# Side-chain changes in a minibinder against a *Streptomyces* regulatory protein

An arginine projecting from a β-strand marks the binding site examined on this *Streptomyces* regulatory protein. Around it lie methionines, small nonpolar side chains and loops bearing both positive and negative charges. The starting design was a helical minibinder of 94 residues.

Target sequence: MQGIPVDPTRLGRFMVVAPPTPRVTPEGEQRRDRDGRPQWVVAVAVRRPERRAEMVEIVVPGDPGAGLSEGMPVHLDDLECTFWAVGDRSGLSWRASAVTAVSASAAAGSSGGGRKSVASGGER

Starting design: QSLKEQLKNLLIKAGFSEEVSKVTAGVADTAKNGNYTTDQFLDLMDWLVDLYQKTEEQIKKIFSVLSDFFKKNPAFSKYKGINYEAYLKWKASQ

Structure prediction before any mutation:
Amino acid sequence: MQGIPVDPTRLGRFMVVAPPTPRVTPEGEQRRDRDGRPQWVVAVAVRRPERRAEMVEIVVPGDPGAGLSEGMPVHLDDLECTFWAVGDRSGLSWRASAVTAVSASAAAGSSGGGRKSVASGGER
Amino acid sequence: QSLKEQLKNLLIKAGFSEEVSKVTAGVADTAKNGNYTTDQFLDLMDWLVDLYQKTEEQIKKIFSVLSDFFKKNPAFSKYKGINYEAYLKWKASQ
């Protein structure tokens, strides 16, 4: 098993801290996964319950789109984590099948929005 | 020069790193463009200062720069009440 599935809702909330960039070799060529799909990186902050916020880089297949900006809350689909160790270096790598923006209303959670109007329906 | 770039540069002049300044200005720009509530903005700021482990004095300085900037720029008129005191009140209510 290459990656360990992670439940992102148990990790907490995610916010973009750097827009998506192609994952490139030192020569500038975009890296590809085993299936030939181009890799992109999105840097996000994760806020866990009762834990300090941390930055993680999420590798995704394909361009997640120009709509991801610093400060945007996001959902992560099919989040996986892989431990790696080479010599005396080690770390975690993170992958997701998609990173998508969350609407402002959903990002804030419950808005306390009682009923707003008794509009006369659709007449006019 | 965009308002986002202006705010980033003000934060750099206040002594913050390029990364912290860029992310902070980005959060403000995103909140403006997404029409976030002031509570949503304060929540994102609390997250950001936690991420970068800012001290109370650094947090005061960030909000001083933000407060000044928001009051001077009509595009941020919704956020003109944001300052360190508003942040503390919000945080106490959490």

All structures and changes in binding described here are the predictions of a computational model, not experimental observations. Each variant was made from, and compared with, the best design up to that point, called the working design. Changed residues always belong to the binder.

## Val23→Thr/Gln40→Gly

Val23, in helix 2, lay against the target's Val17, while Gln40, in helix 3, hydrogen-bonded to the backbone of target Ala104 and touched Ala108. Changing them to threonine and glycine was predicted to be neutral, and the starting design was retained. Threonine, similar in shape to valine, preserved the Val17 contact. Glycine made no lasting contact, suggesting that the glutamine's interactions mattered little.

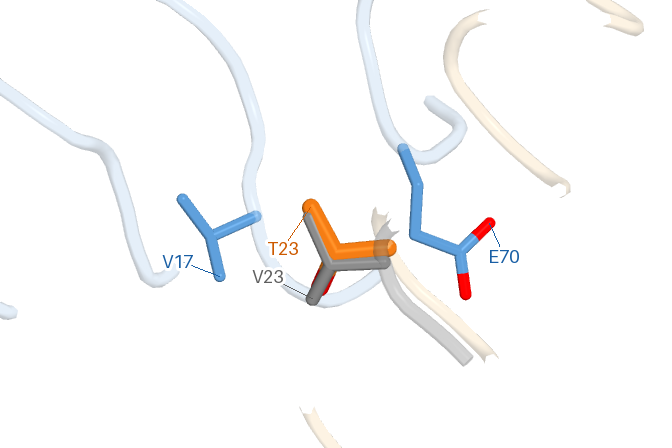
Val23→Thr beside target Val17 and Glu70, with the old side chain in gray, the new one in orange and target residues in blue. The close-ups each come from a single predicted structure, whose polar contacts are dashed; the text follows the consensus of the predictions, so the two can differ.

## Asp43→Glu/Leu51→Gln

In helix 3, Asp43 formed a salt bridge with target Arg13, and Leu51 nestled among target Ala45, Ala53, Glu54 and Met55. Substituting glutamate and glutamine was predicted to weaken binding greatly, and the variant was dropped. The model could not place it reliably on the target. A polar amide may suit the largely nonpolar surroundings of position 51 poorly, although the two changes were not separated.

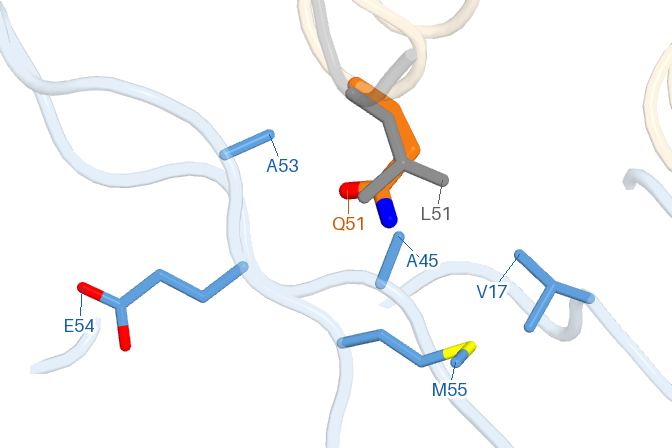
Leu51→Gln with target Val17, Ala45, Ala53, Glu54 and Met55.

## Asp46→Phe/Asp50→Arg

Both of these helix 3 aspartates paired with target Arg47, and Asp50 also touched target Arg52 and hydrogen-bonded to the Ala53 backbone. The double change was expected to reduce affinity sharply and was not kept. Phe46 rested on Arg47, but Arg50 only grazed target Arg51 and Arg52. Although binder Asp43 gained a bridge to Arg47, removing two acids and adding a positive charge probably clashed with this arginine-rich surface.

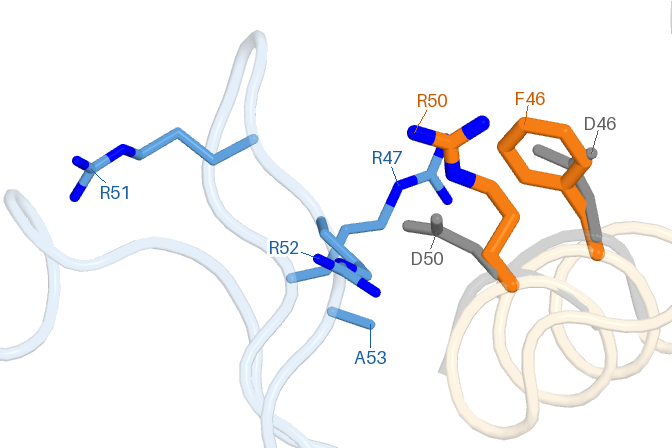
Asp50→Arg and Asp46→Phe with target Arg47, Arg51, Arg52 and Ala53.

## Leu44→Ala

Leu44, in helix 3, made only glancing contact with target Met15 and Gly71. Shortening it to alanine was predicted to strengthen binding, and this variant became the working design. Alanine's own contacts were equally slight, but the binder shifted: its Val27 and Thr30 now met target Glu70, and its Leu51 reached target Val17, while its Lys4 lost a salt bridge to Glu70. The smaller side chain may have let the helices settle more favorably.

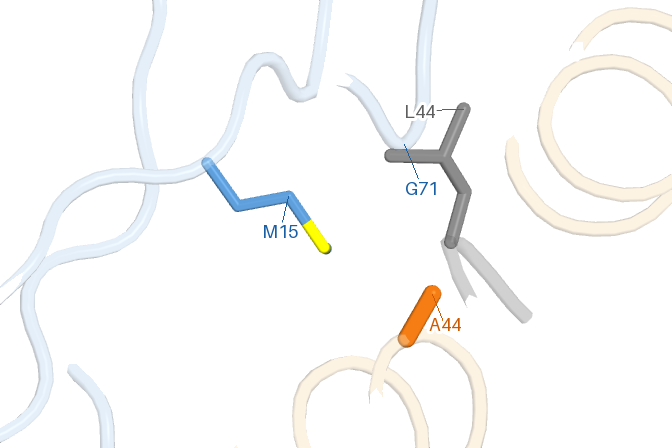
Leu44→Ala with target Met15 and Gly71.

## Gly34→Glu

Gly34, in helix 2, had no lasting contact with the target. Glutamate here was predicted to be beneficial and was carried forward. It lay against target Met72, and the pose shifted again, with binder Tyr36 gaining a hydrogen bond to the target's Gly71 backbone and binder Thr30 losing its packing on Glu70. Replacing a flexible glycine may have steadied the helix, so the new side-chain contact need not explain the gain.

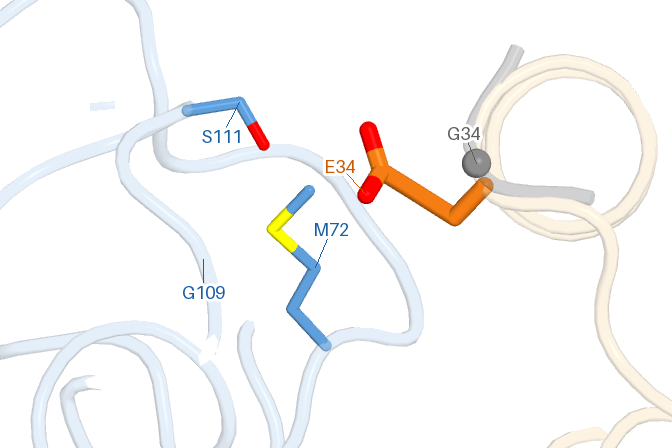
Gly34→Glu with target Met72, Gly109 and Ser111.

## Gln53→Glu

Gln53, in the loop after helix 3, leaned on target Arg52. Its conversion to glutamate was predicted to leave binding essentially unchanged and was not adopted. Glutamate kept the contact and added a salt bridge to Arg52. Ion pairs exposed to water often yield little net benefit, which may have been the case here.

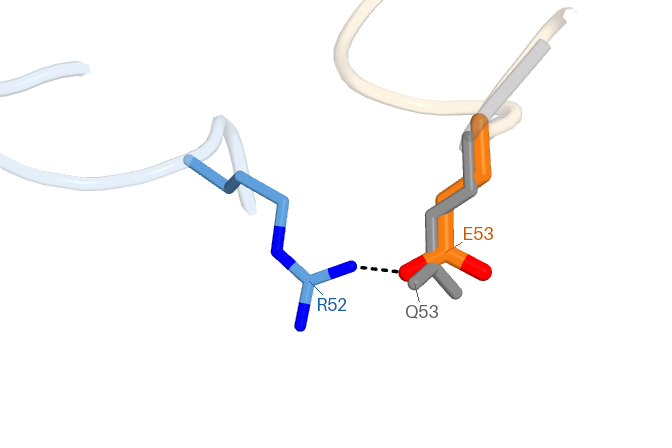
Gln53→Glu with target Arg52.

## Trp47→Glu

The binder's Trp47, in helix 3, spread across target Arg13, Phe14, Met15, Ala45 and Arg47. Replacing it with glutamate was predicted to be neutral, so tryptophan stayed. Glutamate touched only Met15 and Ala45, and binder Lys91 no longer lay near the like-charged target Arg47. More favorable electrostatics may have offset the lost packing, or the large ring may simply have been unnecessary.

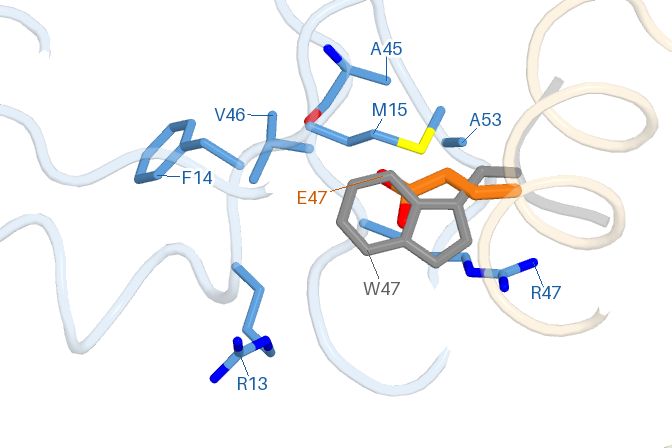
Trp47→Glu with target Arg13, Phe14, Met15, Ala45, Val46, Arg47 and Ala53.

## Thr30→Gly

From helix 2, Thr30 hydrogen-bonded to target Ser69 and the Glu70 backbone, and pressed against Met72. Glycine in its place was predicted to be strongly deleterious and was rejected. All three interactions vanished, as did the hydrogen bond from binder Tyr36 to target Gly71. A restored bridge from binder Lys4 to Glu70 did not compensate, suggesting that threonine anchored the helix to this target loop.

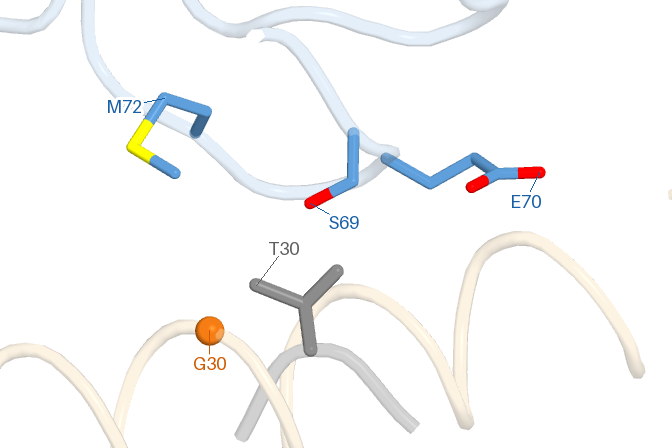
Thr30→Gly with target Ser69, Glu70 and Met72.

## Tyr36→Arg/Leu51→Glu

The loop residue Tyr36 bonded to the target's Gly71 backbone, while Leu51 sat among target Ala45, Ala53, Glu54 and Met55. Introducing arginine and glutamate was expected to reduce affinity substantially, and neither was kept. Arg36 preserved the hydrogen bond and added contact with target Pro73, whereas Glu51 scarcely reached its neighbors. A charge on this largely nonpolar patch was the likelier cause, though it was not tested alone.

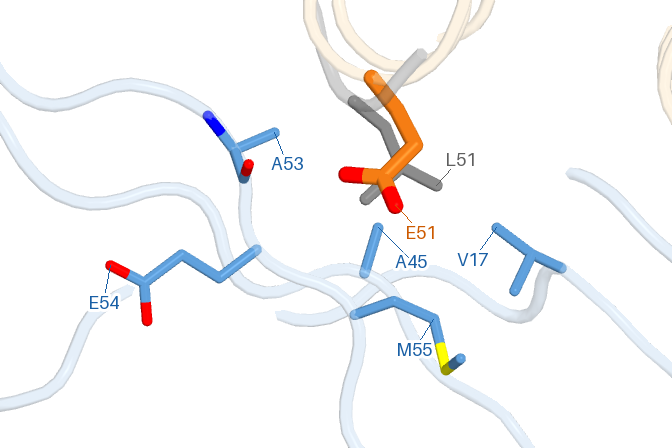
Leu51→Glu with target Val17, Ala45, Ala53, Glu54 and Met55.

## Glu34→Arg

Glu34 rested on target Met72. Reversing its charge with arginine was predicted to have no appreciable effect on binding, and glutamate remained. Arginine also lay on Met72 and added a hydrogen bond to the target's Gly67 backbone. The sign of the charge therefore seemed unimportant at this position.

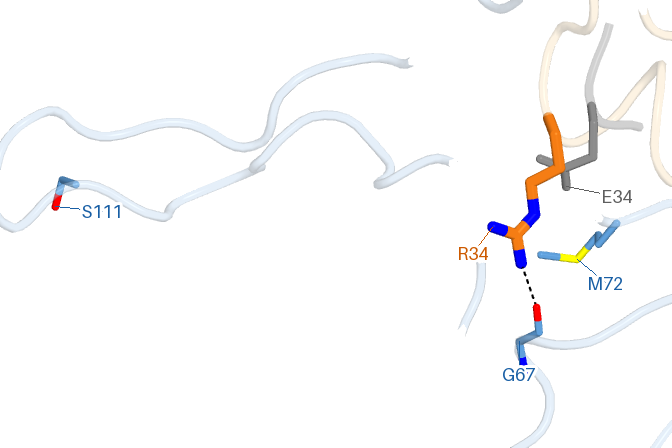
Glu34→Arg with target Gly67, Met72 and Ser111.

## Glu34→Gln/Asp50→Tyr

This variant changed Glu34, the partner of target Met72, together with Asp50, which bridged to target Arg47, touched Arg52 and bonded to the Ala53 backbone. The pair was predicted to be neutral and was set aside. Gln34 made no persistent contact, and Tyr50 only packed against Arg47. Neither acid appeared indispensable, although new packing of binder Tyr36 on target Gly71 and binder Leu48 on target Met15 may have masked a loss.

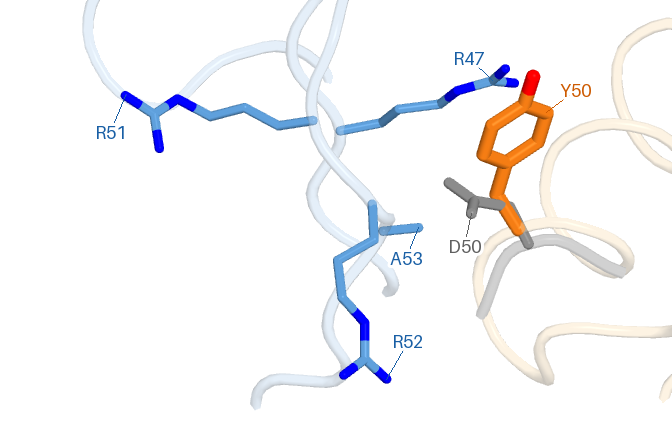
Asp50→Tyr with target Arg47, Arg51, Arg52 and Ala53.

## Asp43→Gln

In the working design, Asp43 now only brushed target Arg13. With glutamine there, affinity was expected to stay about the same, and the change was not taken up. Glutamine made a similarly faint contact with target Arg47, so the acid apparently contributed little in this pose.

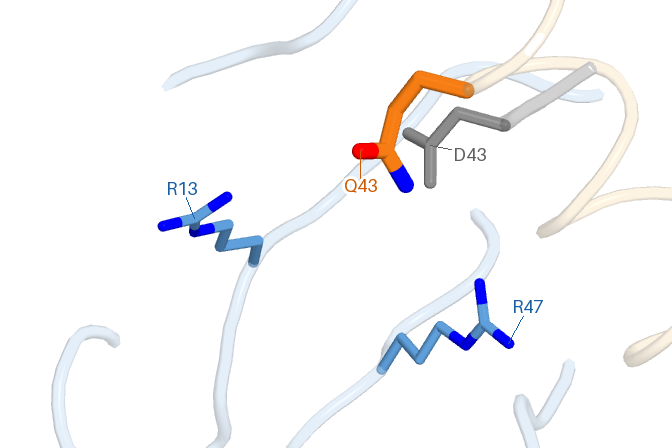
Asp43→Gln with target Arg13 and Arg47.

## Thr30→Ser

Thr30 combined hydrogen bonds to target Ser69 and Glu70 with packing on Met72. Serine, which lacks only its methyl group, was predicted to weaken binding severely and was discarded. Both hydrogen bonds survived, but the Met72 contact did not. Binder Tyr36 also lost its bond to target Gly71, and binder Trp47 and Leu51 left target Ala45. Together with the glycine variant, this suggested that the methyl group helped seat the whole binder and that a hydroxyl alone was insufficient.

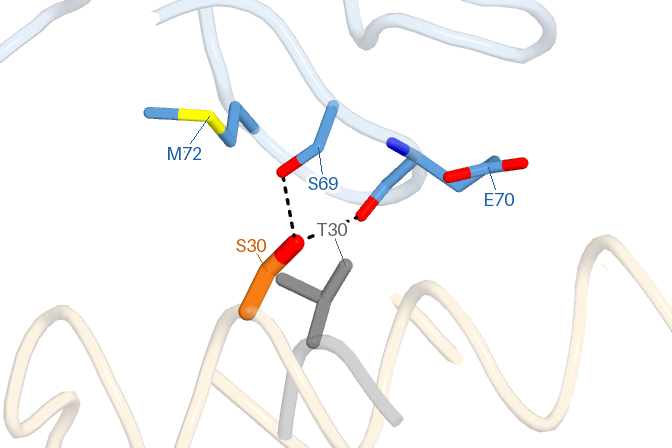
Thr30→Ser with target Ser69, Glu70 and Met72.

## Val27→Thr/Tyr52→Glu

Val27, in helix 2, lay against target Glu70, and Tyr52, in helix 3, skimmed target Met55. Exchanging them for threonine and glutamate was predicted to be neutral, leaving the working design unchanged. Thr27 packed on target Gly71, while Glu52 made no lasting contact. Threonine's branched shape probably stood in for valine, and the tyrosine had little contact to lose.

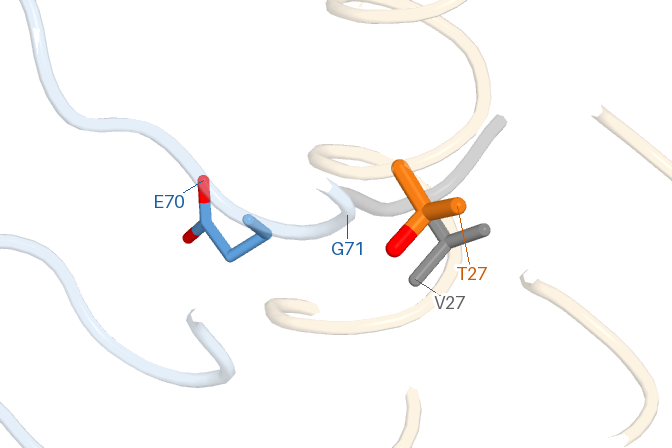
Val27→Thr with target Glu70 and Gly71.

## Val27→Gly

Here the valine that touched target Glu70 was changed to glycine alone. The variant was predicted to be deleterious and was not retained. Gly27 hardly met Glu70 or Gly71, and binder Tyr36 lost its hydrogen bond to Gly71. Unlike threonine, glycine offered no bulk to support the target loop, and it may also have loosened helix 2.

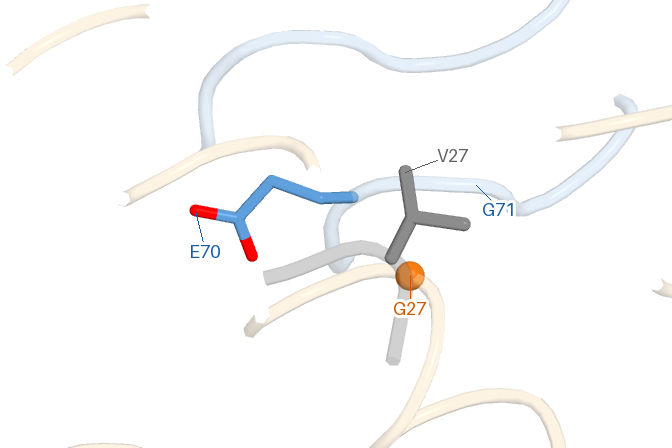
Val27→Gly with target Glu70 and Gly71.

## Glu19→Asp

Glu19, in helix 2, had a marginal contact with target Met55. The shorter aspartate was predicted neither to strengthen nor to weaken binding appreciably, and glutamate was kept. Asp19 made no steady contact, consistent with a peripheral position. Binder Asp50 and Gln53 lost their packing on target Arg47 and Arg52, respectively, without evident cost.

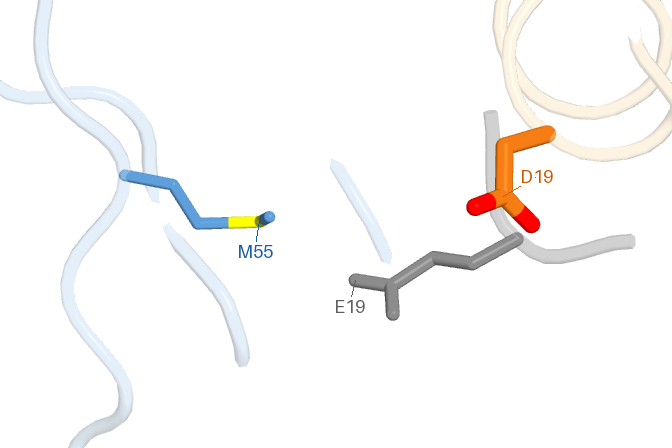
Glu19→Asp with target Met55.

## Glu19→Leu/Leu51→Met

Glu19, at the fringe of target Met55, was changed along with Leu51, which contacted target Ala45, Ala53, Glu54 and Met55. This combination was expected to reduce affinity markedly and was abandoned. Leu19 had no lasting partner, while Met51 kept all of the leucine's contacts and added target Val17. The contacts therefore did not explain the loss. Leucine's branched shape may matter at position 51, but a penalty from Leu19 could not be excluded.

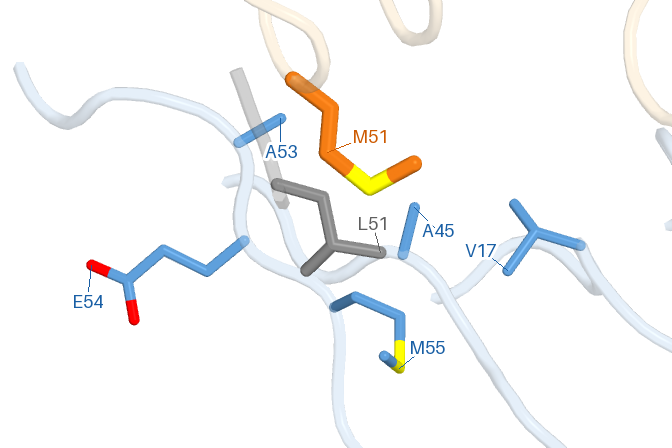
Leu51→Met with target Val17, Ala45, Ala53, Glu54 and Met55.

## Val23→Arg/Trp47→Met

Val23 touched only target Val17, whereas Trp47 covered target Arg13, Phe14, Met15, Ala45 and Arg47. Arginine and methionine together were expected to enhance affinity, and both entered the working design. Arg23 packed along target Val17, Ala18 and Glu70, hydrogen-bonded to the Val17 backbone and formed a salt bridge with Glu70. Met47 kept all of the tryptophan's partners except Phe14. Binder Leu48 gained contact with Met15, and binder Lys91 no longer lay near target Arg47. The arginine's reach from strand to loop offered a plausible explanation, but neither change was tested alone.

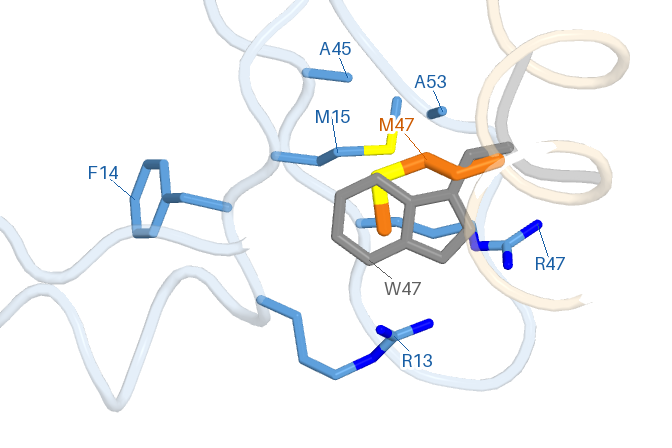
Trp47→Met with target Arg13, Phe14, Met15, Ala45, Arg47 and Ala53.

## Gln53→Asn

Gln53 now both hydrogen-bonded to and packed against target Arg52. Shortening it to asparagine was predicted to be neutral, and glutamine was retained. Asparagine preserved the hydrogen bond without the packing. As with glutamate earlier, the details of this contact seemed to matter little.

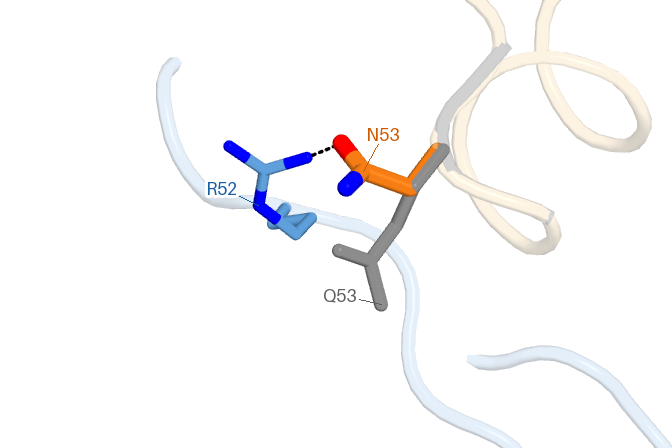
Gln53→Asn with target Arg52.

## The final design

The best design overall carried Val23→Arg/Gly34→Glu/Leu44→Ala/Trp47→Met. It was predicted to bind far more strongly than the starting design, and its interface was modelled with confidence.

Final design: QSLKEQLKNLLIKAGFSEEVSKRTAGVADTAKNENYTTDQFLDAMDMLVDLYQKTEEQIKKIFSVLSDFFKKNPAFSKYKGINYEAYLKWKASQ

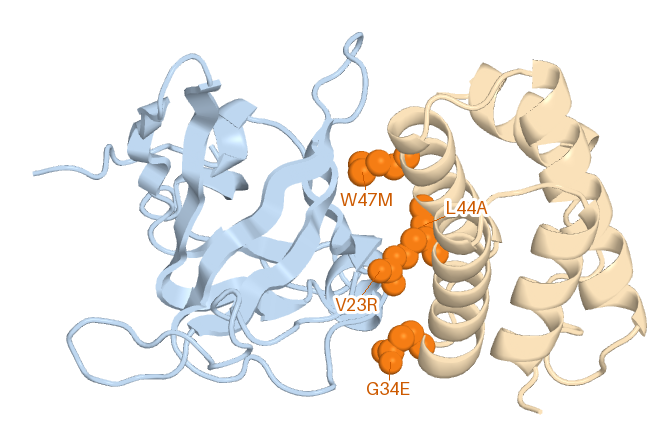
The final complex, with the target in pale blue, the binder in pale orange and side chains that differ from the start as orange spheres.

## What the target asks of a binder

Along helix 2, the predictions favored close packing against the target loop from Ser69 to Met72. The clearest requirement was threonine at binder position 30, supplying both a hydroxyl and a methyl group. Position 27 suited a small branched residue, and position 34 accepted long side chains of either charge. Glycine was disfavored at all three. Arginine at position 23, linking target Val17 and Glu70, was favored in combination with methionine at 47.

Along helix 3, the predictions favored alanine over leucine at position 44, while position 47, over target Met15 and Ala45, did not need an aromatic ring. Leucine was the safest choice at position 51, against target Ala45, Ala53, Glu54 and Met55. Every variant that replaced it was predicted to bind much more weakly, although each carried a second change.

The target's arginines were well matched by aspartates at binder positions 46 and 50. Asp50 could be replaced in one variant, but the predictions argued against removing both acids while adding a positive charge. Binder positions 43 and 53 were more tolerant, and extra polar contacts at 34 or 53 brought no predicted gain.